The binder covers a surface made mostly of loops on a bacterial hydrogenase maturation protease. Hydrophobic side chains lie there among polar and acidic groups, and an 88-residue minibinder meets them mainly with its first and fourth helices.

Target sequence: MNTLVLGMGNAILTDDGVGIEIAHRLKERKPELDVVETSEAGIALLDFIVGYDRLIIVDSVKTEEGEPGELYKLEMGAMKPTSHLTSLHGVDIATAFELGQKLGYKMPQQVSIYAVEVKDNTSFGEECTEEVGGKIPLITEQIIGEEKL

Starting binder: GPNFKMSRKEGRKQFIYLARYVLAKEGKVLDEESLKIALEVFEEVYKYGYEAADEFVSFFKQFGVSPERARKLLTNFLRYLKRYVPPQ

In silico complex, binder last:
Amino acid sequence: MNTLVLGMGNAILTDDGVGIEIAHRLKERKPELDVVETSEAGIALLDFIVGYDRLIIVDSVKTEEGEPGELYKLEMGAMKPTSHLTSLHGVDIATAFELGQKLGYKMPQQVSIYAVEVKDNTSFGEECTEEVGGKIPLITEQIIGEEKL
Amino acid sequence: GPNFKMSRKEGRKQFIYLARYVLAKEGKVLDEESLKIALEVFEEVYKYGYEAADEFVSFFKQFGVSPERARKLLTNFLRYLKRYVPPQ
Repeated sequence: MNTLVLGMGNAILTDDGVGIEIAHRLKERKPELDVVETSEAGIALLDFIVGYDRLIIVDSVKTEEGEPGELYKLEMGAMKPTSHLTSLHGVDIATAFELGQKLGYKMPQQVSIYAVEVKDNTSFGEECTEEVGGKIPLITEQIIGEEKL
Repeated sequence: GPNFKMSRKEGRKQFIYLARYVLAKEGKVLDEESLKIALEVFEEVYKYGYEAADEFVSFFKQFGVSPERARKLLTNFLRYLKRYVPPQ
């Protein structure tokens, strides 16, 4: 069974890069993992995910009531454009899945979606806020444990 | 070619903010002459995307930014232009 870890976000928008940073940490911890770090959108995402049995997505989310650094495990439906839990990156992955299925591609049958609550995702910054960044080691270990990596 | 959600007007503003952020990390200020050059670089970036990399890299190199870092900044800025959602 081959697994892909997909870290999503933008590394120059402060906490928007948290999924990329966690994916990088997962690769450091488990060098045998296939890890892709991307802020690509739309159809380009299909190129990364076709042919894998399991997909683990790490992304960010901003909610009205969440605490910065809080980790959610999400259903695929929460990534659709009509979801009130909005992540720009998550909307693109759901769209890519729908297209891949319509085109008859081999899509992953196991999908785990992790999202980290952000504090600041609009300022230019190449590092996460202290509140989010300080929790990255714990989040990385939680994903390793949950996914038995 | 680029298919950006962010308008040219907003992208121009965001590029100047990015340039100021990056120069500040190098202990530099974006003076009036450099601002005029930055605006020209933005126009190439907005029109040609990744194909404007030489202009983008050359602009930041003069302030001590390595070509490797400049290419990463370009990649992330283009993605920002493609995915932008205006703040409330």

On binder helix 1, Y17, L18 and Y21 gather around target F124. Along helix 4, binder R69 pairs with target E126, while binder N76, R79, Y80 and R83 extend across the neighbouring loops.

All structures and effects on binding here are computed, not measured. Each mutant makes one change to the baseline, the best design so far.

## Mutant 1: N76Q

How would N76Q change the binder's engagement with the target?

Prediction: It weakens engagement. On helix 4, N76 makes a backbone hydrogen bond with target N10 and rests against target I12. Glutamine, one carbon longer, keeps both contacts, so they do not explain the loss.

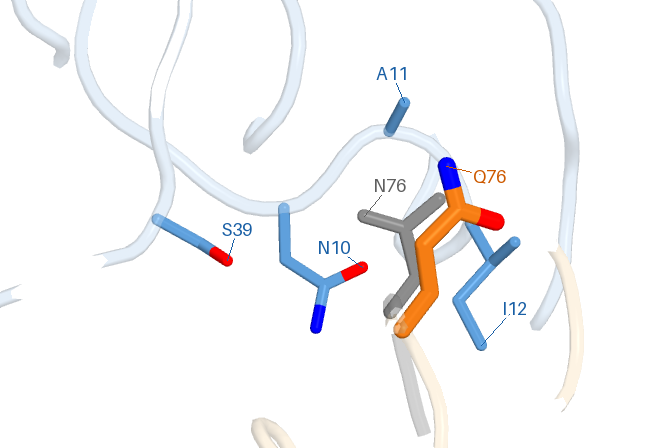
N76Q beside target N10, A11, I12 and S39, with the old side chain gray, the new one orange and target residues blue. Here and below, any dashes link polar atoms that lie close in one sampled model; the text counts only contacts that most of the models share.

## Mutant 2: Y21R

Does the Y21R mutant retain less affinity than the baseline?

Prediction: Yes, far less. Y21 lies against target F124, G125 and E126, with hydrogen bonds to the side chain and backbone of E126. The arginine mutant cannot be placed reliably, suggesting that a positive charge near this glutamate is no substitute for the ring and hydroxyl.

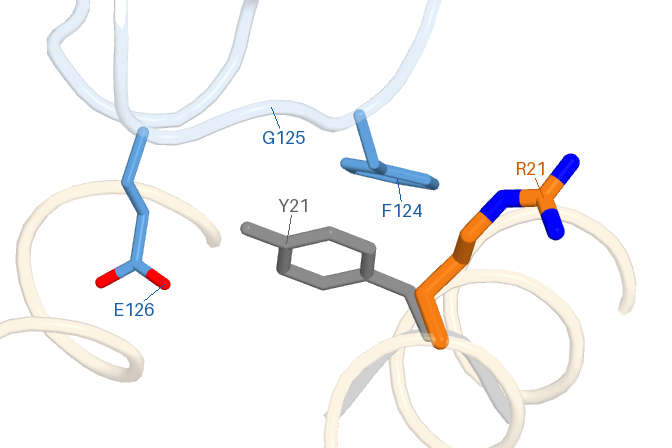
Y21R laid onto the baseline pose, with target F124, G125 and E126.

## Mutant 3: Y21K

Would Y21K make a stronger or a weaker candidate for binding?

Prediction: Much weaker, it seems. Lysine only grazes target F124 and loses tyrosine's hydrogen bonds. The binder shifts, and its R79 stops packing against target S39. Both flexible, positive replacements fail to reproduce tyrosine's fit.

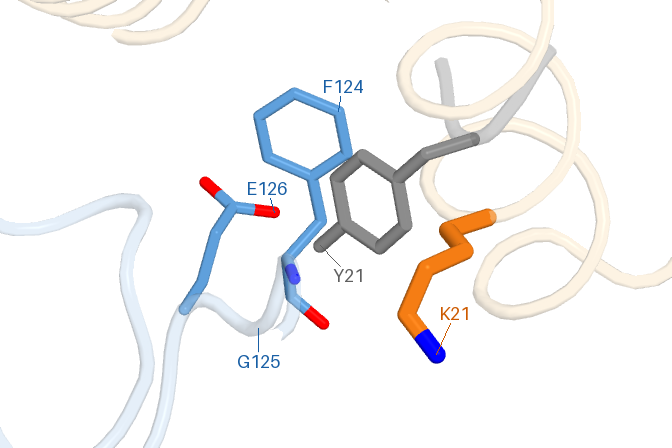
Y21K with target F124, G125 and E126.

## Mutant 4: Q14Y

Does Q14Y sacrifice binding strength?

Prediction: Yes, strength is sacrificed. On helix 1, Q14 hardly reaches target F124, whereas tyrosine settles against it. Bringing aromatic rings together often helps, so the new contact leaves this loss unexplained.

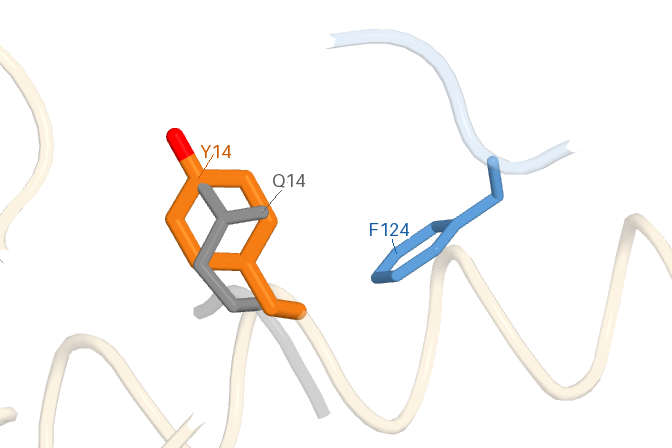
Q14Y beside target F124.

## Mutant 5: R69F

How would R69F alter engagement with the target?

Prediction: It weakens engagement greatly. R69 forms a salt bridge with target E126. Uncharged phenylalanine merely brushes target T122, and the binder adopts a different pose, which suggests that the charge pair helps position helix 4.

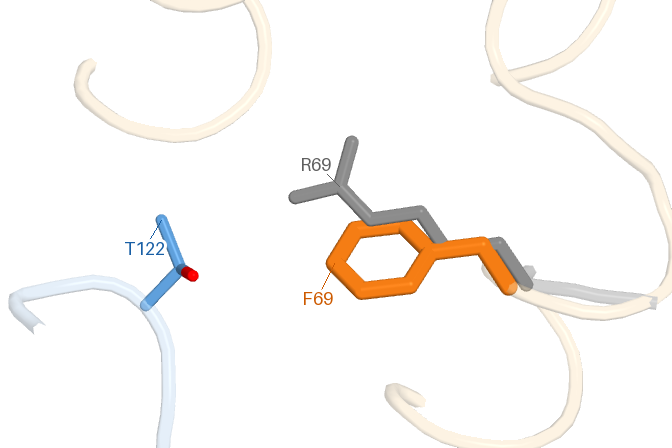
R69F near target T122, with the old binder laid onto the new pose.

## Mutant 6: R79H

Does the R79H mutant hold less affinity than the baseline?

Prediction: No, it retains about the same. Like arginine at this helix 4 position, histidine leans on target S39 and hydrogen bonds to it. An added contact with target E40 brings no clear benefit, and the starting design remains the baseline.

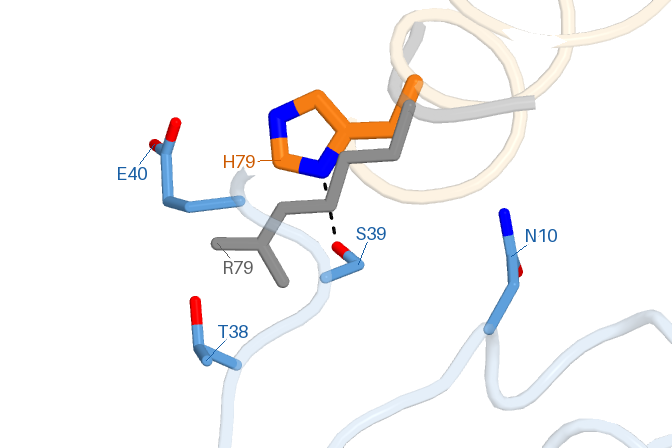
R79H with target N10, T38, S39 and E40.

## Mutant 7: R79A

Would the R79A mutant be a stronger or a weaker candidate?

Prediction: Stronger, it seems. Alanine gives up the hydrogen bond to target S39 and only skims that residue and target N10. The contacts do not account for the gain, though alanine favors helices and may avoid the cost of immobilizing a larger polar side chain. R79A joins the baseline.

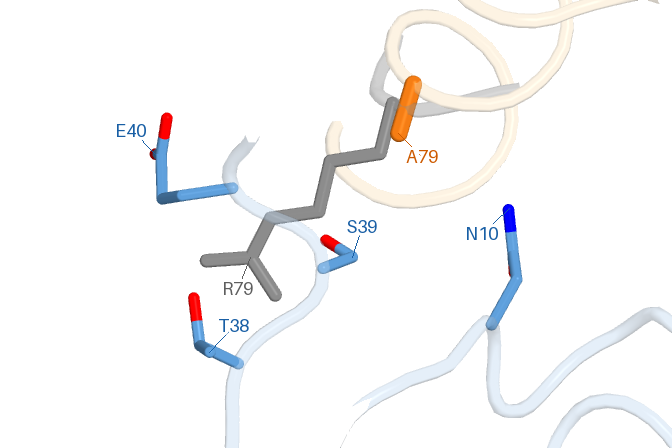
R79A with target N10, T38, S39 and E40.

## Mutant 8: L73I

Does L73I cost binding strength?

Prediction: No, strength improves. On helix 4, L73 makes only glancing contact with target I12 and E126, while isoleucine sits against E126. Binder N76 also gains packing with target A11 and a hydrogen bond to its backbone, so branching closer to the main chain may seat the helix better. L73I is carried forward with R79A.

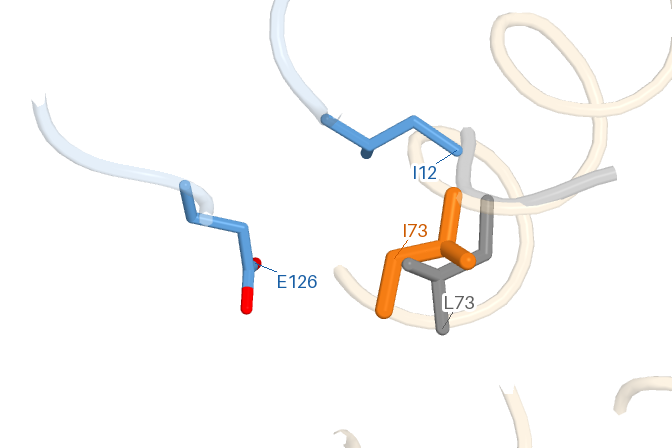
L73I with target I12 and E126.

## Mutant 9: R69V

What would R69V do to the binder's engagement?

Prediction: It weakens engagement sharply. Valine cannot form arginine's salt bridge with target E126, and no dependable bound arrangement emerges. Large and small hydrophobic replacements both fare badly, pointing to a need for arginine's charge and reach.

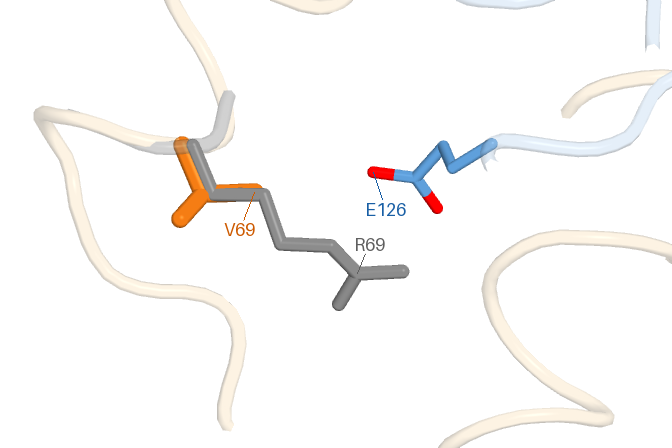
R69V laid onto the baseline pose, beside target E126.

## Mutant 10: Q14F

Does the Q14F mutant retain less affinity than the baseline?

Prediction: Yes, it retains less. Phenylalanine turns glutamine's faint contact with target F124 into close packing, but binder F77 loses its own contact with that ring. The side chains may compete for space. Since tyrosine also loses ground here, its hydroxyl is unlikely to be the cause.

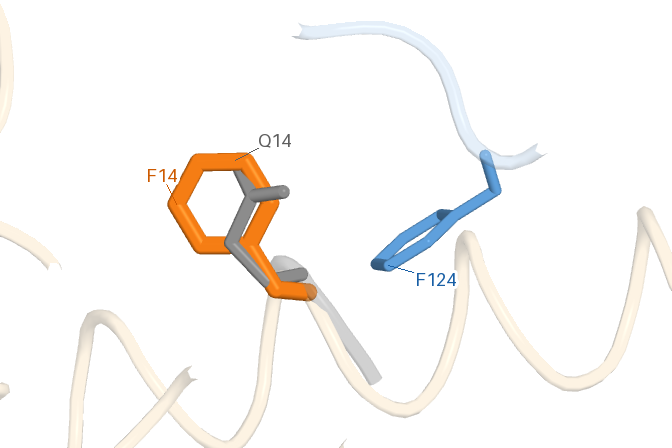
Q14F beside target F124.

## Mutant 11: R83D

Would R83D give a stronger or a weaker candidate?

Prediction: Far weaker, it seems. In the baseline, R83 on helix 4 lies against target A41 and H89 and forms a salt bridge with target D92. Aspartate keeps no consistent contact, and the binder shifts. It is probably too short, and its charge may be repelled by this acidic neighbourhood.

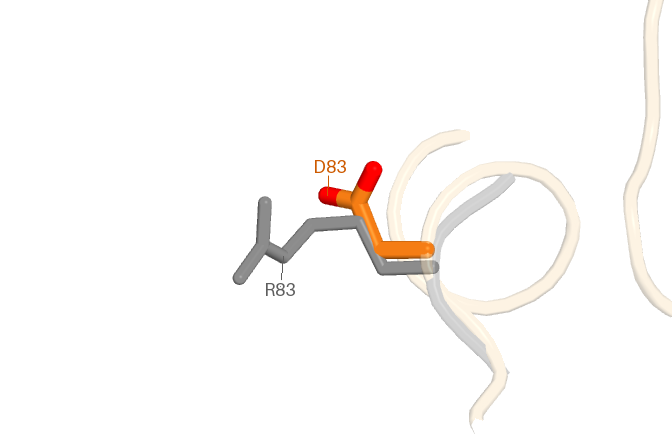
R83D with the old binder laid onto the new pose and no target residue close enough to draw.

## Mutant 12: R83Y

Does R83Y sacrifice binding strength?

Prediction: No, strength improves. Tyrosine gives up arginine's contacts with target H89 and D92, but rests against target E40 and A41, hydrogen bonding to E40 and to the backbone of A41. Binder K82 gains a salt bridge with target E40, and binder Y84 gains packing with target L13 and a hydrogen bond to target D16.

This network appears to outweigh the losses, which include the contact between binder F77 and target F124. R83Y joins the baseline.

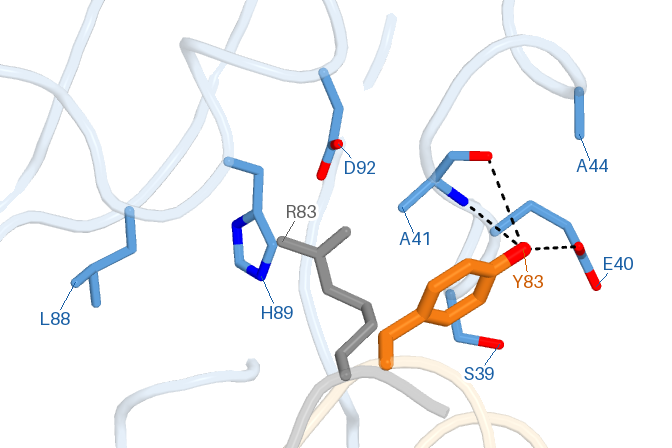
R83Y among target residues including E40, A41, H89 and D92.

## Mutant 13: Q14I

How would Q14I change engagement with the target?

Prediction: It weakens engagement. Isoleucine meets target F124 more fully than glutamine does, but binder Y80 loses that ring, and binder Y84 loses its packing with target L13 and hydrogen bond to target D16. Added hydrophobic contact from position 14 seems unhelpful, aromatic or not.

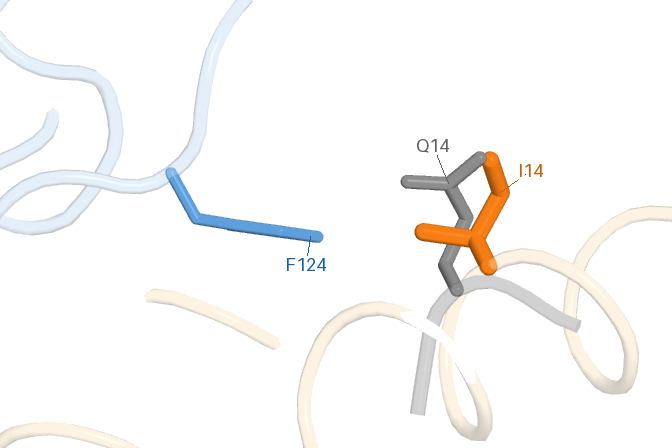
Q14I beside target F124.

## Mutant 14: L18Y

Does the L18Y mutant keep less affinity than the baseline?

Prediction: Yes, much less. On helix 1, tyrosine preserves leucine's contact with target F124 and also reaches target I12. However, target E126 loses a hydrogen bond from binder Y21 and packing from binder I73, while target N10 trades packing with binder N76 for binder Y84. The larger ring may wedge these neighbours out of place.

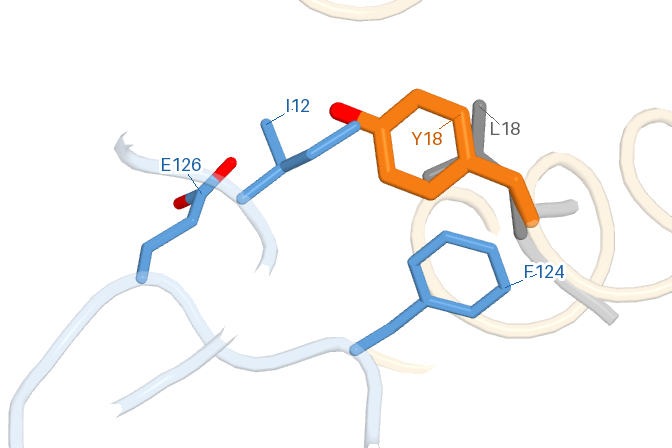
L18Y with target I12, F124 and E126.

## Mutant 15: N76T

Would the N76T mutant be a stronger or a weaker candidate?

Prediction: Much weaker, it seems. N76 now nestles against target N10, A11 and I12, with backbone hydrogen bonds involving N10 and A11. With threonine, the binder's placement is too uncertain to read contacts. Taken with N76Q, this suggests that the loop needs an amide at asparagine's length.

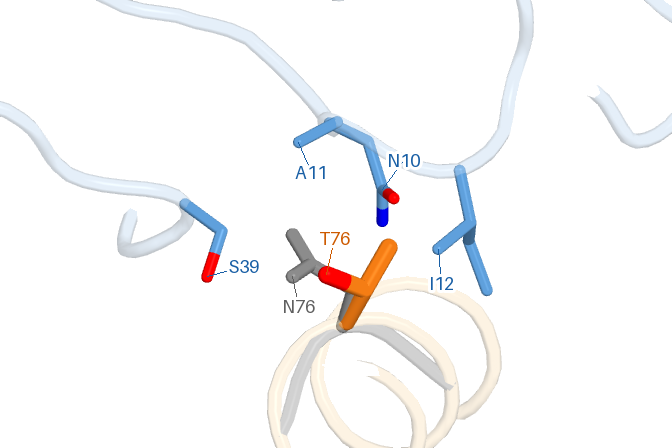
N76T laid onto the baseline pose, with target N10, A11, I12 and S39.

## Mutant 16: L18V

Does L18V give up binding strength?

Prediction: Yes, strength is lost. Valine still contacts target F124, as leucine does, but binder Y84 no longer rests against target D16. The local contact does not explain the drop. With both smaller valine and larger tyrosine falling short, leucine's size and shape seem to suit this position.

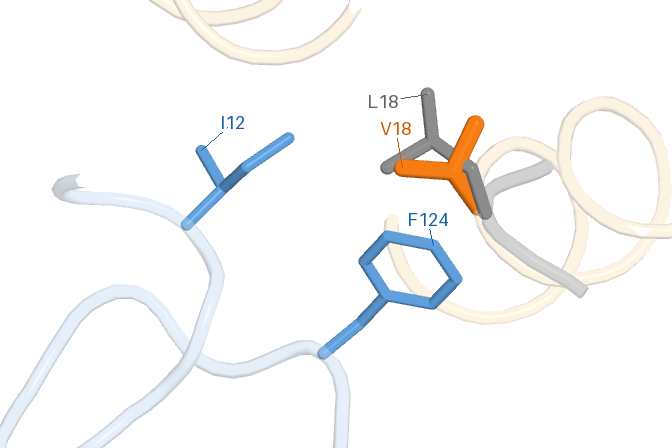
L18V with target I12 and F124.

## The resulting design

The best design of the series carries L73I, R79A and R83Y. It is predicted to bind far better than the start, with a confidently modelled interface.

Final binder: GPNFKMSRKEGRKQFIYLARYVLAKEGKVLDEESLKIALEVFEEVYKYGYEAADEFVSFFKQFGVSPERARKILTNFLAYLKYYVPPQ

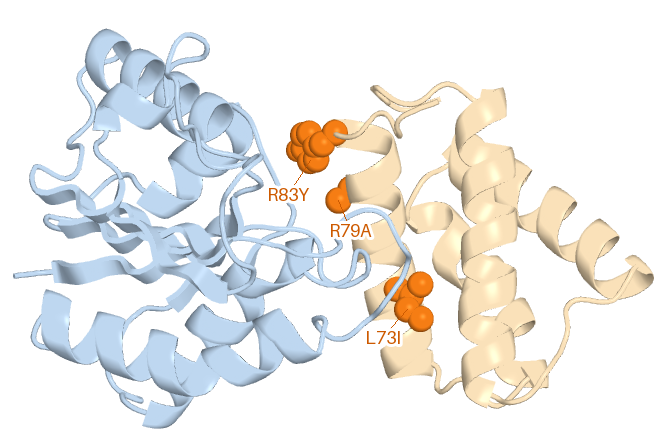
The final complex, with the target pale blue, the binder pale orange and the side chains that differ from the start as orange spheres.

## What this target wants

Around target F124, the predictions favor a hydrophobic cluster of binder Y17, L18, Y21 and Y80, although Y17 and Y80 are untested. Target E126 is best served by hydrogen bonds from binder Y21, a salt bridge from R69 and packing from I73.

Farther along helix 4, they favor asparagine at 76 against target N10 to I12, a small alanine at 79 beside target S39, and tyrosine at 83 to combine packing with hydrogen bonds at target E40 and A41. Binder K82 and the loop residue Y84 extend that edge of the interface.

The predictions argue against flexible positive side chains at binder position 21, hydrophobic replacements at 69, glutamine or threonine at 76, and aspartate at 83. They also favor keeping leucine at 18 and glutamine at 14, where every tested change adds packing against target F124 yet lowers the expected affinity.